The target was the C-terminal domain of human vacuolar protein sorting-associated protein 28 homolog (VPS28).

Target sequence: NLNRCIADVVSLFITVMDKLRLEIRAMDEIQPDLRELMETMHRMSHLPPDFEGRQTVSQWLQTLSGMSASDELDDSQVRQMLFDLESAYNAFNRFLH

Starting minibinder sequence: MRRKSRAERRREEARALAERLRRRAEETGDPRDYARLEVKEELANGDGPSIIYLIDTVERLLQ

This is the structural model for those sequences.
Amino acid sequence: NLNRCIADVVSLFITVMDKLRLEIRAMDEIQPDLRELMETMHRMSHLPPDFEGRQTVSQWLQTLSGMSASDELDDSQVRQMLFDLESAYNAFNRFLH
Amino acid sequence: MRRKSRAERRREEARALAERLRRRAEETGDPRDYARLEVKEELANGDGPSIIYLIDTVERLLQ
């Protein structure tokens, strides 16, 4: 099950970054993935409680909660989210090694 | 009449994204877009045959 959680976390990070690169940036396209990412990380007992990716995803979920389902992230938000998610994934990957 | 499972929905989404990534990779010719396509196709497969391969490929993309 640990390997499954790891695969799911990696898959969800990649999926959100791919969507952003493909200009799929509506709230209802992004929020479900980030929610599932948060849930999956929560199920990982070996992931440190202070892992920075939890806060990164939580902050973006808070931002998304203020949007309507069809509202889209603007270019600045897309760039920031890509940067934030790449940083969080790098931290996650360092944890796995 | 059965509702789609979360895993089934994820695989359907992964296939749709892979198709879009293929078109982007063909347009850009960028090796990183082809690598993203390869990872997405692996995820769309649904059996996750090599977690090591997946992690290694993503590391290359983020370098």

All structures and effects on binding described here were predicted computationally rather than measured.

L17E+K40N was computed to be strongly unfavorable relative to the starting design. In the binder's first helix, Leu17 had rested against target Lys19, while Lys40 in the second helix had made a hydrogen bond to target Thr15 and a salt bridge to Asp18. The edited binder could not be placed reliably, so its contacts were unknown. Charging a nonpolar position and shortening a polar side chain may both have contributed. The starting sequence remained the working design.

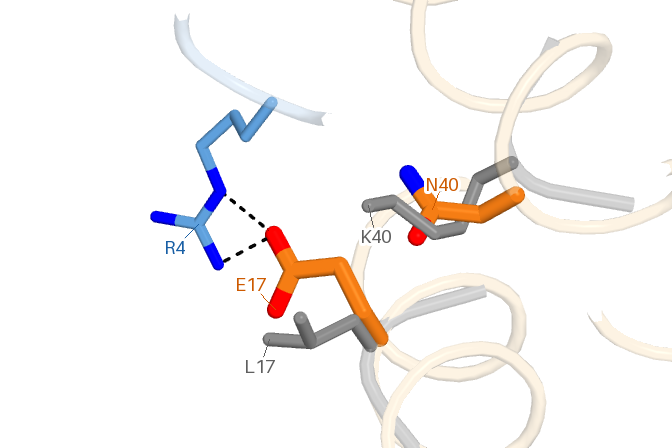
L17E+K40N near target Arg4, with the previous binder overlaid on the new pose; old side chains are gray, new ones orange and target residues blue. Throughout, dashed lines are the polar contacts of just the one model drawn; only those that persist from model to model count as bonds in the text.

R9N+R20Y ranked lower and was not kept. Position 9 in the binder's first helix had no stable target contact as either residue. Tyr20 lay against target Leu22 and Ile24, as Arg20 had. Binder Arg24, however, lost its packing against target Leu22, while binder Ile52 gained contact with target Asn3. The rigid aromatic ring may have crowded its neighbor one helical turn away.

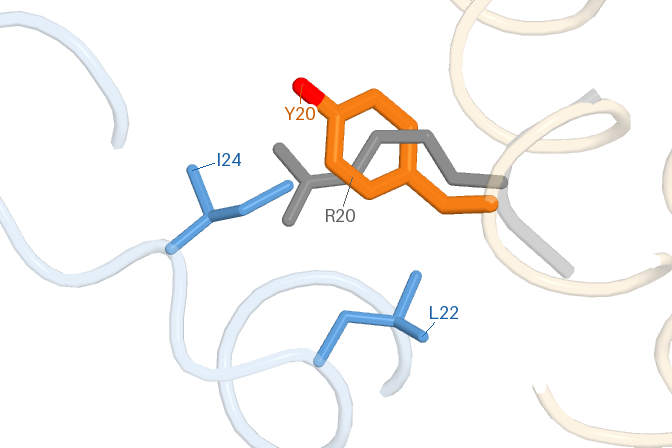
R20Y beside target Leu22 and Ile24.

R20L+I55L+V58G gave a predicted gain and became the working design. Binder Leu20 kept a nonpolar contact with target Leu22 but no longer reached Ile24. In the binder's third helix, Leu55 met target Leu96 as isoleucine had, Gly58 gave up valine's contacts with target Ile14 and Tyr89, and Leu62 newly touched target Asn90. Removing the valine may have let this helix settle more comfortably, although the three effects could not be separated.

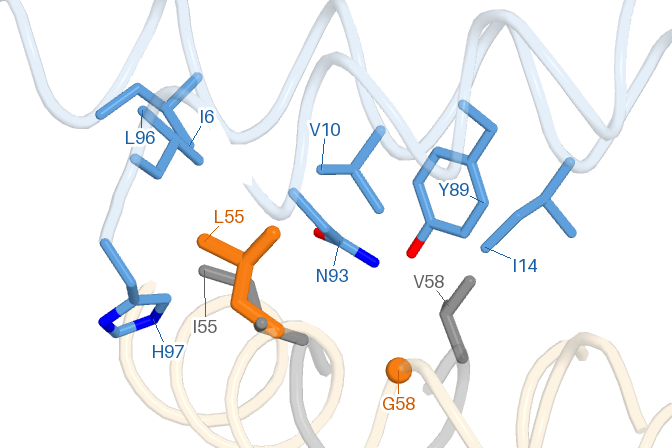
I55L+V58G with target Ile14, Tyr89, Leu96 and their neighbors.

The calculation favored L43M+N45R, and both edits were carried forward. In the binder's second helix, Leu43 had touched only target Ser11, whereas Met43 also reached Ile14. Binder loop position 45 made no persistent contact before or after. The longer, flexible methionine plausibly covered more nonpolar surface, but an indirect contribution from the arginine could not be excluded.

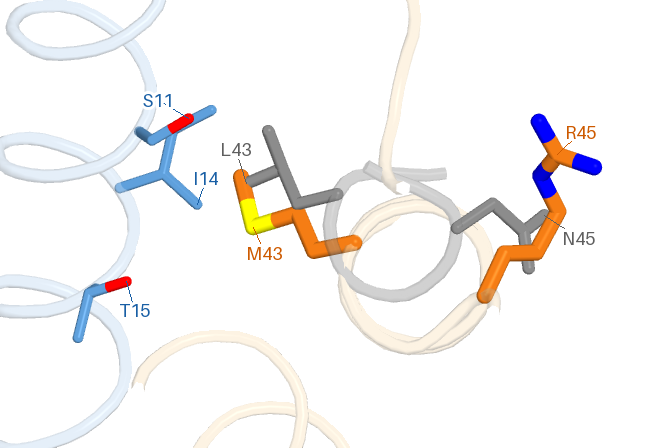
L43M+N45R with target Ser11, Ile14 and Thr15.

A16R+K40Q+L62M left the ranking essentially unchanged and was not adopted. Unlike alanine, binder Arg16 reached the target, pairing with Glu29 but also approaching the positive Lys19. Binder Gln40 retained the hydrogen bond to target Thr15 and replaced the Asp18 salt bridge with another hydrogen bond. Binder Met62 stayed on target Tyr89 and exchanged Asn90 for Met17. Any benefit may have been offset as binder Arg10 lost target Asp33 and binder Leu55 lost target Leu96.

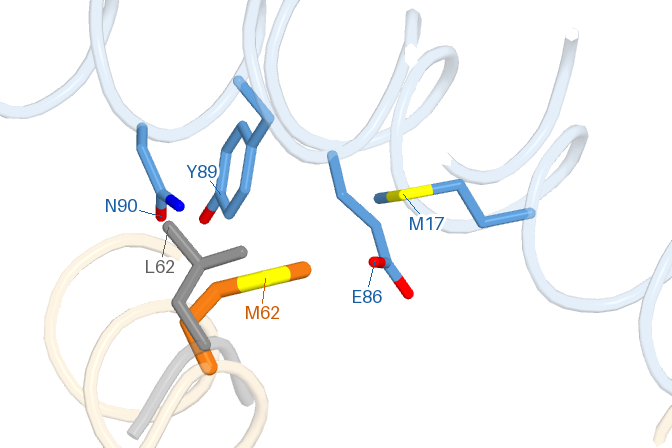
L62M among target Met17, Glu86, Tyr89 and Asn90.

I51A+L62M was predicted to be tolerated without benefit, so the working design stood. Ala51, early in the binder's third helix, touched target Asn3, Ile6 and Ala7 just as isoleucine had, suggesting that bulk was unnecessary there. Binder Met62 left target Asn90 and lay against Ile14, Met17 and Tyr89. These nonpolar partners suited methionine, but binder Val39 lost its own contact with target Ile14, possibly canceling the advantage.

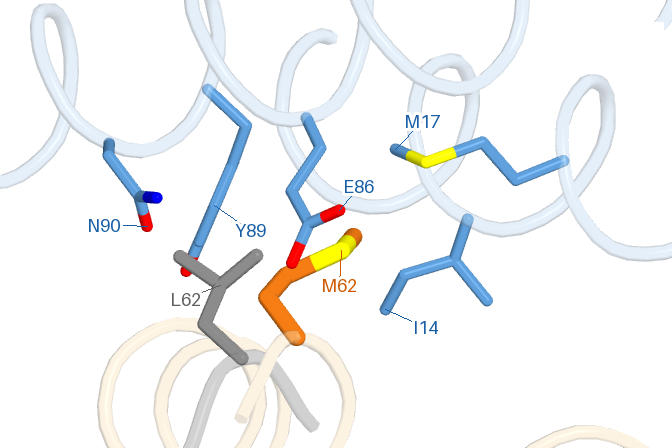
L62M with target Ile14, Met17, Tyr89 and nearby residues.

I51A+G58A ranked about level with the working design and was set aside. Binder Ala51 kept target Ile6 and Ala7 but lost Asn3. Binder Gly58 had only grazed the target, whereas the added methyl group rested on target Ile14 and Tyr89. Meanwhile, binder Leu62 lost contact with target Asn90. Packing along the third helix thus appeared to be redistributed without net improvement.

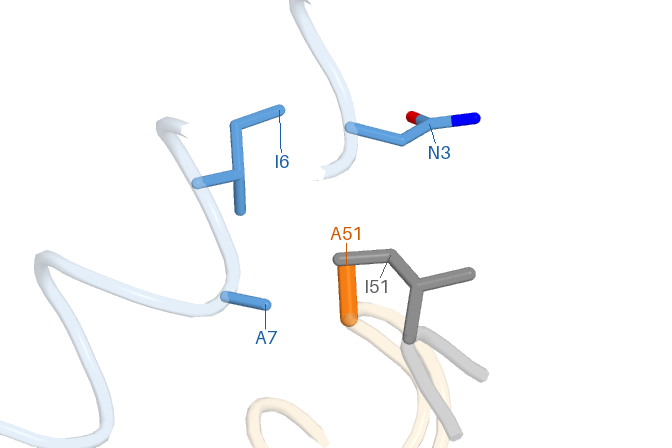
I51A facing target Asn3, Ile6 and Ala7.

A16R+T57K+L62M was computed to be favorable and became the working design. Binder Arg16 again formed a salt bridge with target Glu29 near Lys19, and binder Met62 met target Ile14, Met17 and Tyr89. In the binder's third helix, Thr57 had brushed target Ile14 and Tyr89, while Lys57 had no lasting contact. A16R+L62M had been neutral alongside K40Q, so the difference lay in adding Lys57, retaining Lys40, or both. The contacts did not settle which.

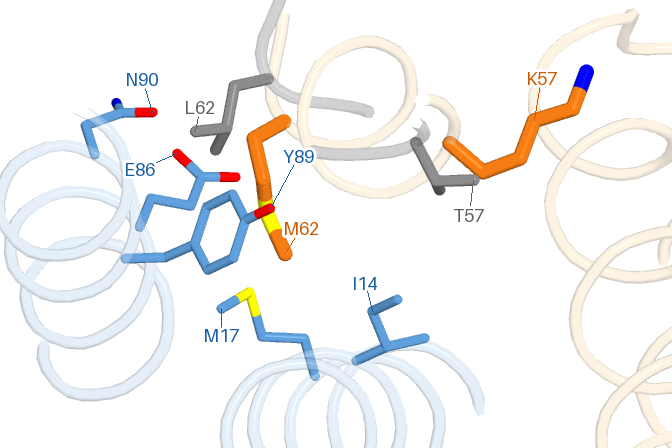
T57K+L62M with target Ile14, Met17, Glu86, Tyr89 and Asn90.

E12A+E13D+I51A produced no appreciable predicted change and was not retained. Binder position 12 stayed out of the interface. Next to it, Asp13 preserved the salt bridge to target Lys19 without glutamate's packing, and remained near the like charges of target Glu29 and Asp33. Binder Ala51 kept target Ile6 and traded Asn3 for Ala7. The charge at position 13 may have mattered more than side-chain length.

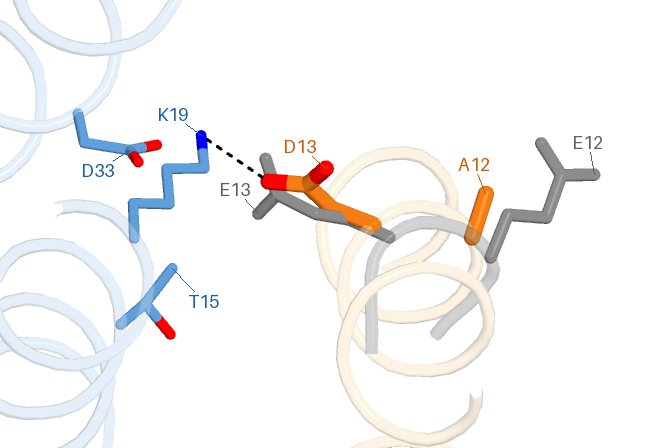
E12A+E13D near target Thr15, Lys19 and Asp33.

R6I+L21V+K40F brought a large predicted loss and was rejected. In the binder's first helix, Arg6 had formed a salt bridge with target Glu36, which Ile6 scarcely reached. Binder Val21 still touched target Leu22, although binder Leu20 no longer did. Binder Phe40 lay across target Ile14, Thr15 and Asp18 without lysine's hydrogen bond or salt bridge. Lost charge pairs and a carboxylate covered by a nonpolar ring were both plausible costs.

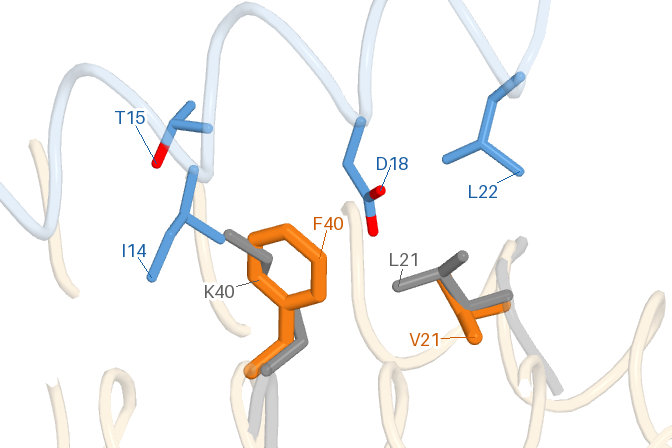
L21V+K40F with target Ile14, Thr15, Asp18 and Leu22.

The calculation strongly disfavored R6Y+L21K+G58V. Binder Tyr6 touched target Glu36 but could not replace arginine's charge. Binder Lys21 stayed against target Leu22 and added a salt bridge to Asp18, and binder Val58 restored packing with target Ile14 and Tyr89. Elsewhere, binder Arg10 and Arg16 lost their salt bridges to target Glu36 and Glu29, respectively. Disruption along the first helix may have outweighed the new contacts, and none of the edits was kept.

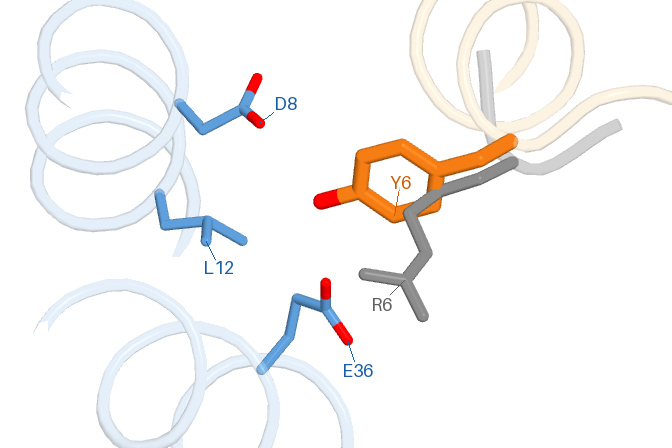
R6Y near target Asp8, Leu12 and Glu36.

K40Q+I51A was predicted to be advantageous and entered the working design. Binder Gln40 gave up lysine's salt bridge but hydrogen-bonded to both target Thr15 and Asp18. Binder Ala51 added target Ala7 to Asn3 and Ile6. In addition, binder Val39 regained target Ile14, and binder Leu55 reached target Ile6 and Val10, suggesting a closer fit of the second and third helices. Each edit had previously appeared in neutral designs, so the benefit seemed to depend on their combination or context.

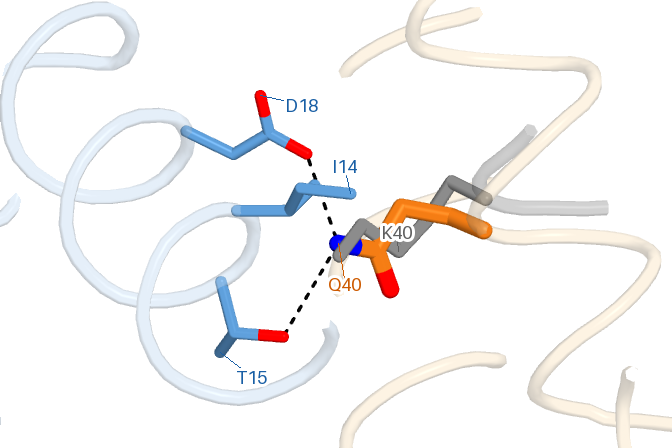
K40Q beside target Ile14, Thr15 and Asp18.

G46P+G58A+E59R ranked lower and was discarded. Binder loop position 46 had no stable target contact as either residue, though proline could have restricted the backbone. Positions 58 and 59 had only skimmed the target. Now binder Ala58 met target Tyr89 and Asn93, with a backbone hydrogen bond to the latter, and binder Arg59 touched target His97. These additions may have come at the expense of the fit elsewhere, since binder Gln40 lost its bond to target Thr15 and binder Ala51 lost target Ile6.

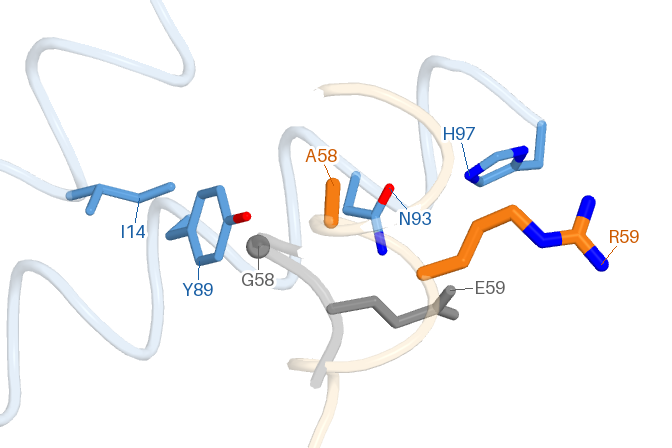
G58A+E59R with target Ile14, Tyr89, Asn93 and His97.

E13Y+R24V+L54T was predicted to be severely damaging and was not kept. Binder Glu13 had paired with target Lys19, binder Arg24 had hydrogen-bonded to the backbone of target Arg21 and touched Leu22, and binder Leu54 had covered target Ala7 and Val10. No dependable arrangement emerged for the new complex. The edits removed a negative charge, a long hydrogen-bond donor and a nonpolar contact together, and any of these could have been responsible.

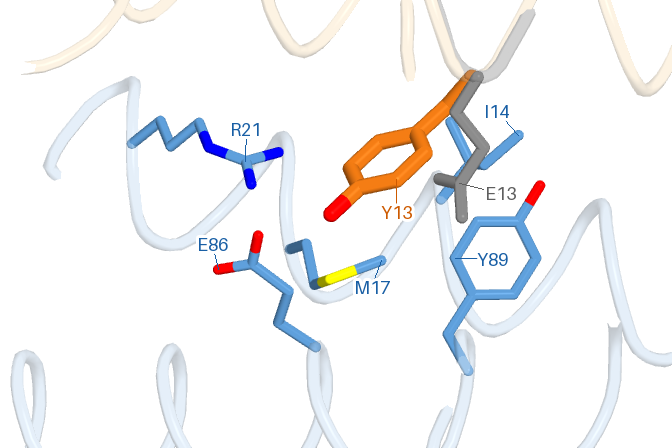
E13Y with target Ile14, Met17, Arg21, Glu86 and Tyr89, the previous binder overlaid on the new pose.

R24Y+R36D+A51Y ranked far below the working design. Binder Tyr24 retained target Leu22 but lost the hydrogen bond to the Arg21 backbone. In the binder's second helix, Asp36 turned a like-charge approach to target Arg21 into a salt bridge, yet now lay near the negative target Asp18. Binder Tyr51 reached the same target residues as alanine, while binder Met43 and Leu61 both lost target Ile14. Added bulk may have disturbed this packing, and the edits were dropped.

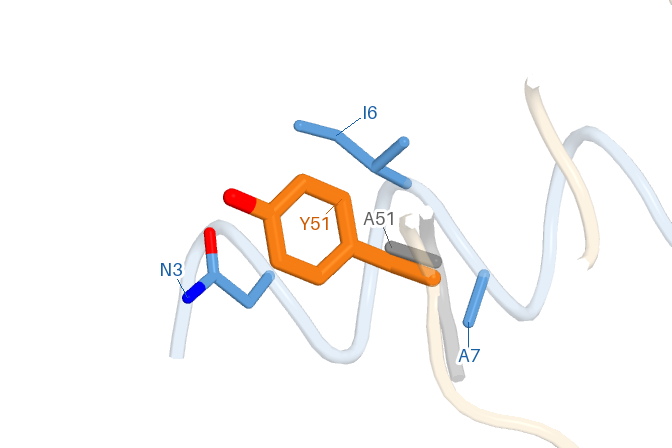
A51Y facing target Asn3, Ile6 and Ala7.

Q40K+M43L+G58V, which restored three starting residues, was computed to be unfavorable. Binder Lys40 recovered its salt bridge to target Asp18, and binder Val58 pressed against target Val10, Ile14 and Tyr89. However, binder Leu43 and Val39 fell short of target Ile14, and binder Leu55 lost target Val10. Valine may have gained contacts at its neighbors' expense, though its effect was not isolated. The working design was retained.

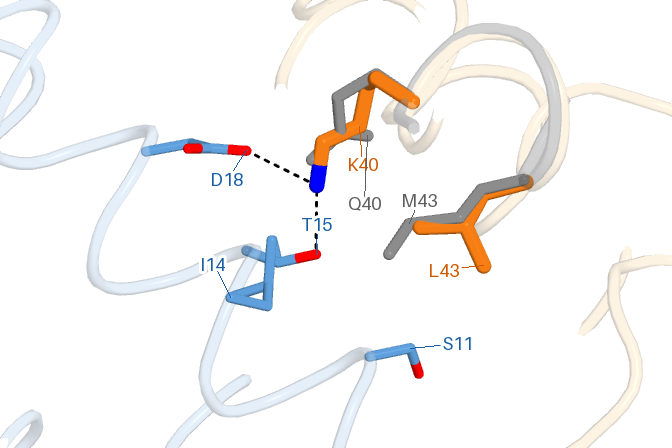
Q40K+M43L with target Ser11, Ile14, Thr15 and Asp18.

L21H+E59Y resulted in a predicted loss and was not adopted. Binder His21 maintained leucine's contact with target Leu22 and hydrogen-bonded to Asp18, while binder Tyr59 remained as peripheral as glutamate. Binder Gln40 lost its bond to target Thr15, and binder Val39 lost target Ile14. An extra partner for the target's aspartate may have unsettled the existing polar arrangement.

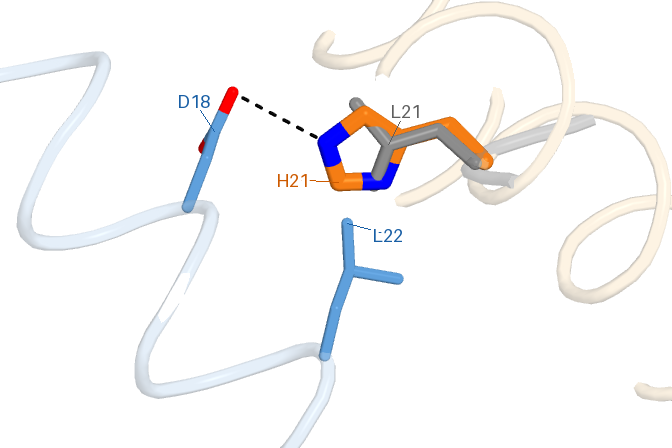
L21H beside target Asp18 and Leu22.

L20S+G58K was disfavored by the calculation and was set aside. Binder Ser20 still touched target Leu22 but offered less nonpolar surface, and binder Arg24 lost its packing there. Unlike glycine, binder Lys58 hydrogen-bonded to target His97, but binder Ala51 and Leu55 lost target Asn3 and Ile6, respectively. Poorer coverage of the target's leucine or a shifted third helix could have explained the result.

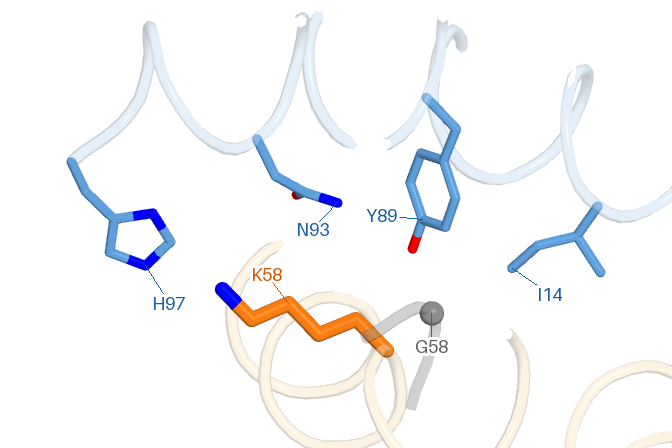
G58K with target Ile14, Tyr89, Asn93 and His97.

The best design overall carried A16R+R20L+K40Q+L43M+N45R+I51A+I55L+T57K+V58G+L62M. It ranked far higher than the starting design, and its interface was predicted with confidence.

Final sequence: MRRKSRAERRREEARRLAELLRRRAEETGDPRDYARLEVQEEMARGDGPSAIYLLDKGERLMQ

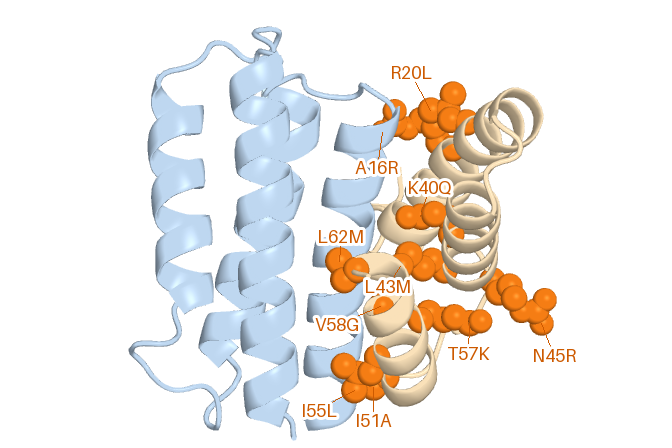
The final complex, with the target pale blue, the binder pale orange and side chains that differ from the start shown as orange spheres.

Because edits were always combined, preferences at single positions remained inferences. The predictions favored a nonpolar binder surface over target Ile6, Ala7, Val10, Ile14, Met17, Tyr89 and Leu96. Binder Val39, Leu54, Leu55 and Leu61 supplied it, together with flexible methionines at 43 and 62 and small residues at 51 and 58. Binder Leu17 lay along target Lys19, and binder Leu20 and Leu21 covered target Leu22.

Among polar contacts, the predictions favored a long hydrogen-bond donor, glutamine or lysine, at binder position 40 for target Thr15 and Asp18, and arginine at binder position 24 for the backbone of target Arg21. They also favored complementary charges along the first helix: binder Arg6 and Arg10 for target Glu36, binder Arg16 for target Glu29, and an acidic residue at binder position 13 for target Lys19.

Designs ranked lower when they removed the charge at binder position 6, 13 or 24, placed asparagine or phenylalanine at 40, or introduced tyrosine at 51 or valine or lysine at 58. A new salt bridge or hydrogen bond often failed to yield a predicted gain when established contacts were lost elsewhere.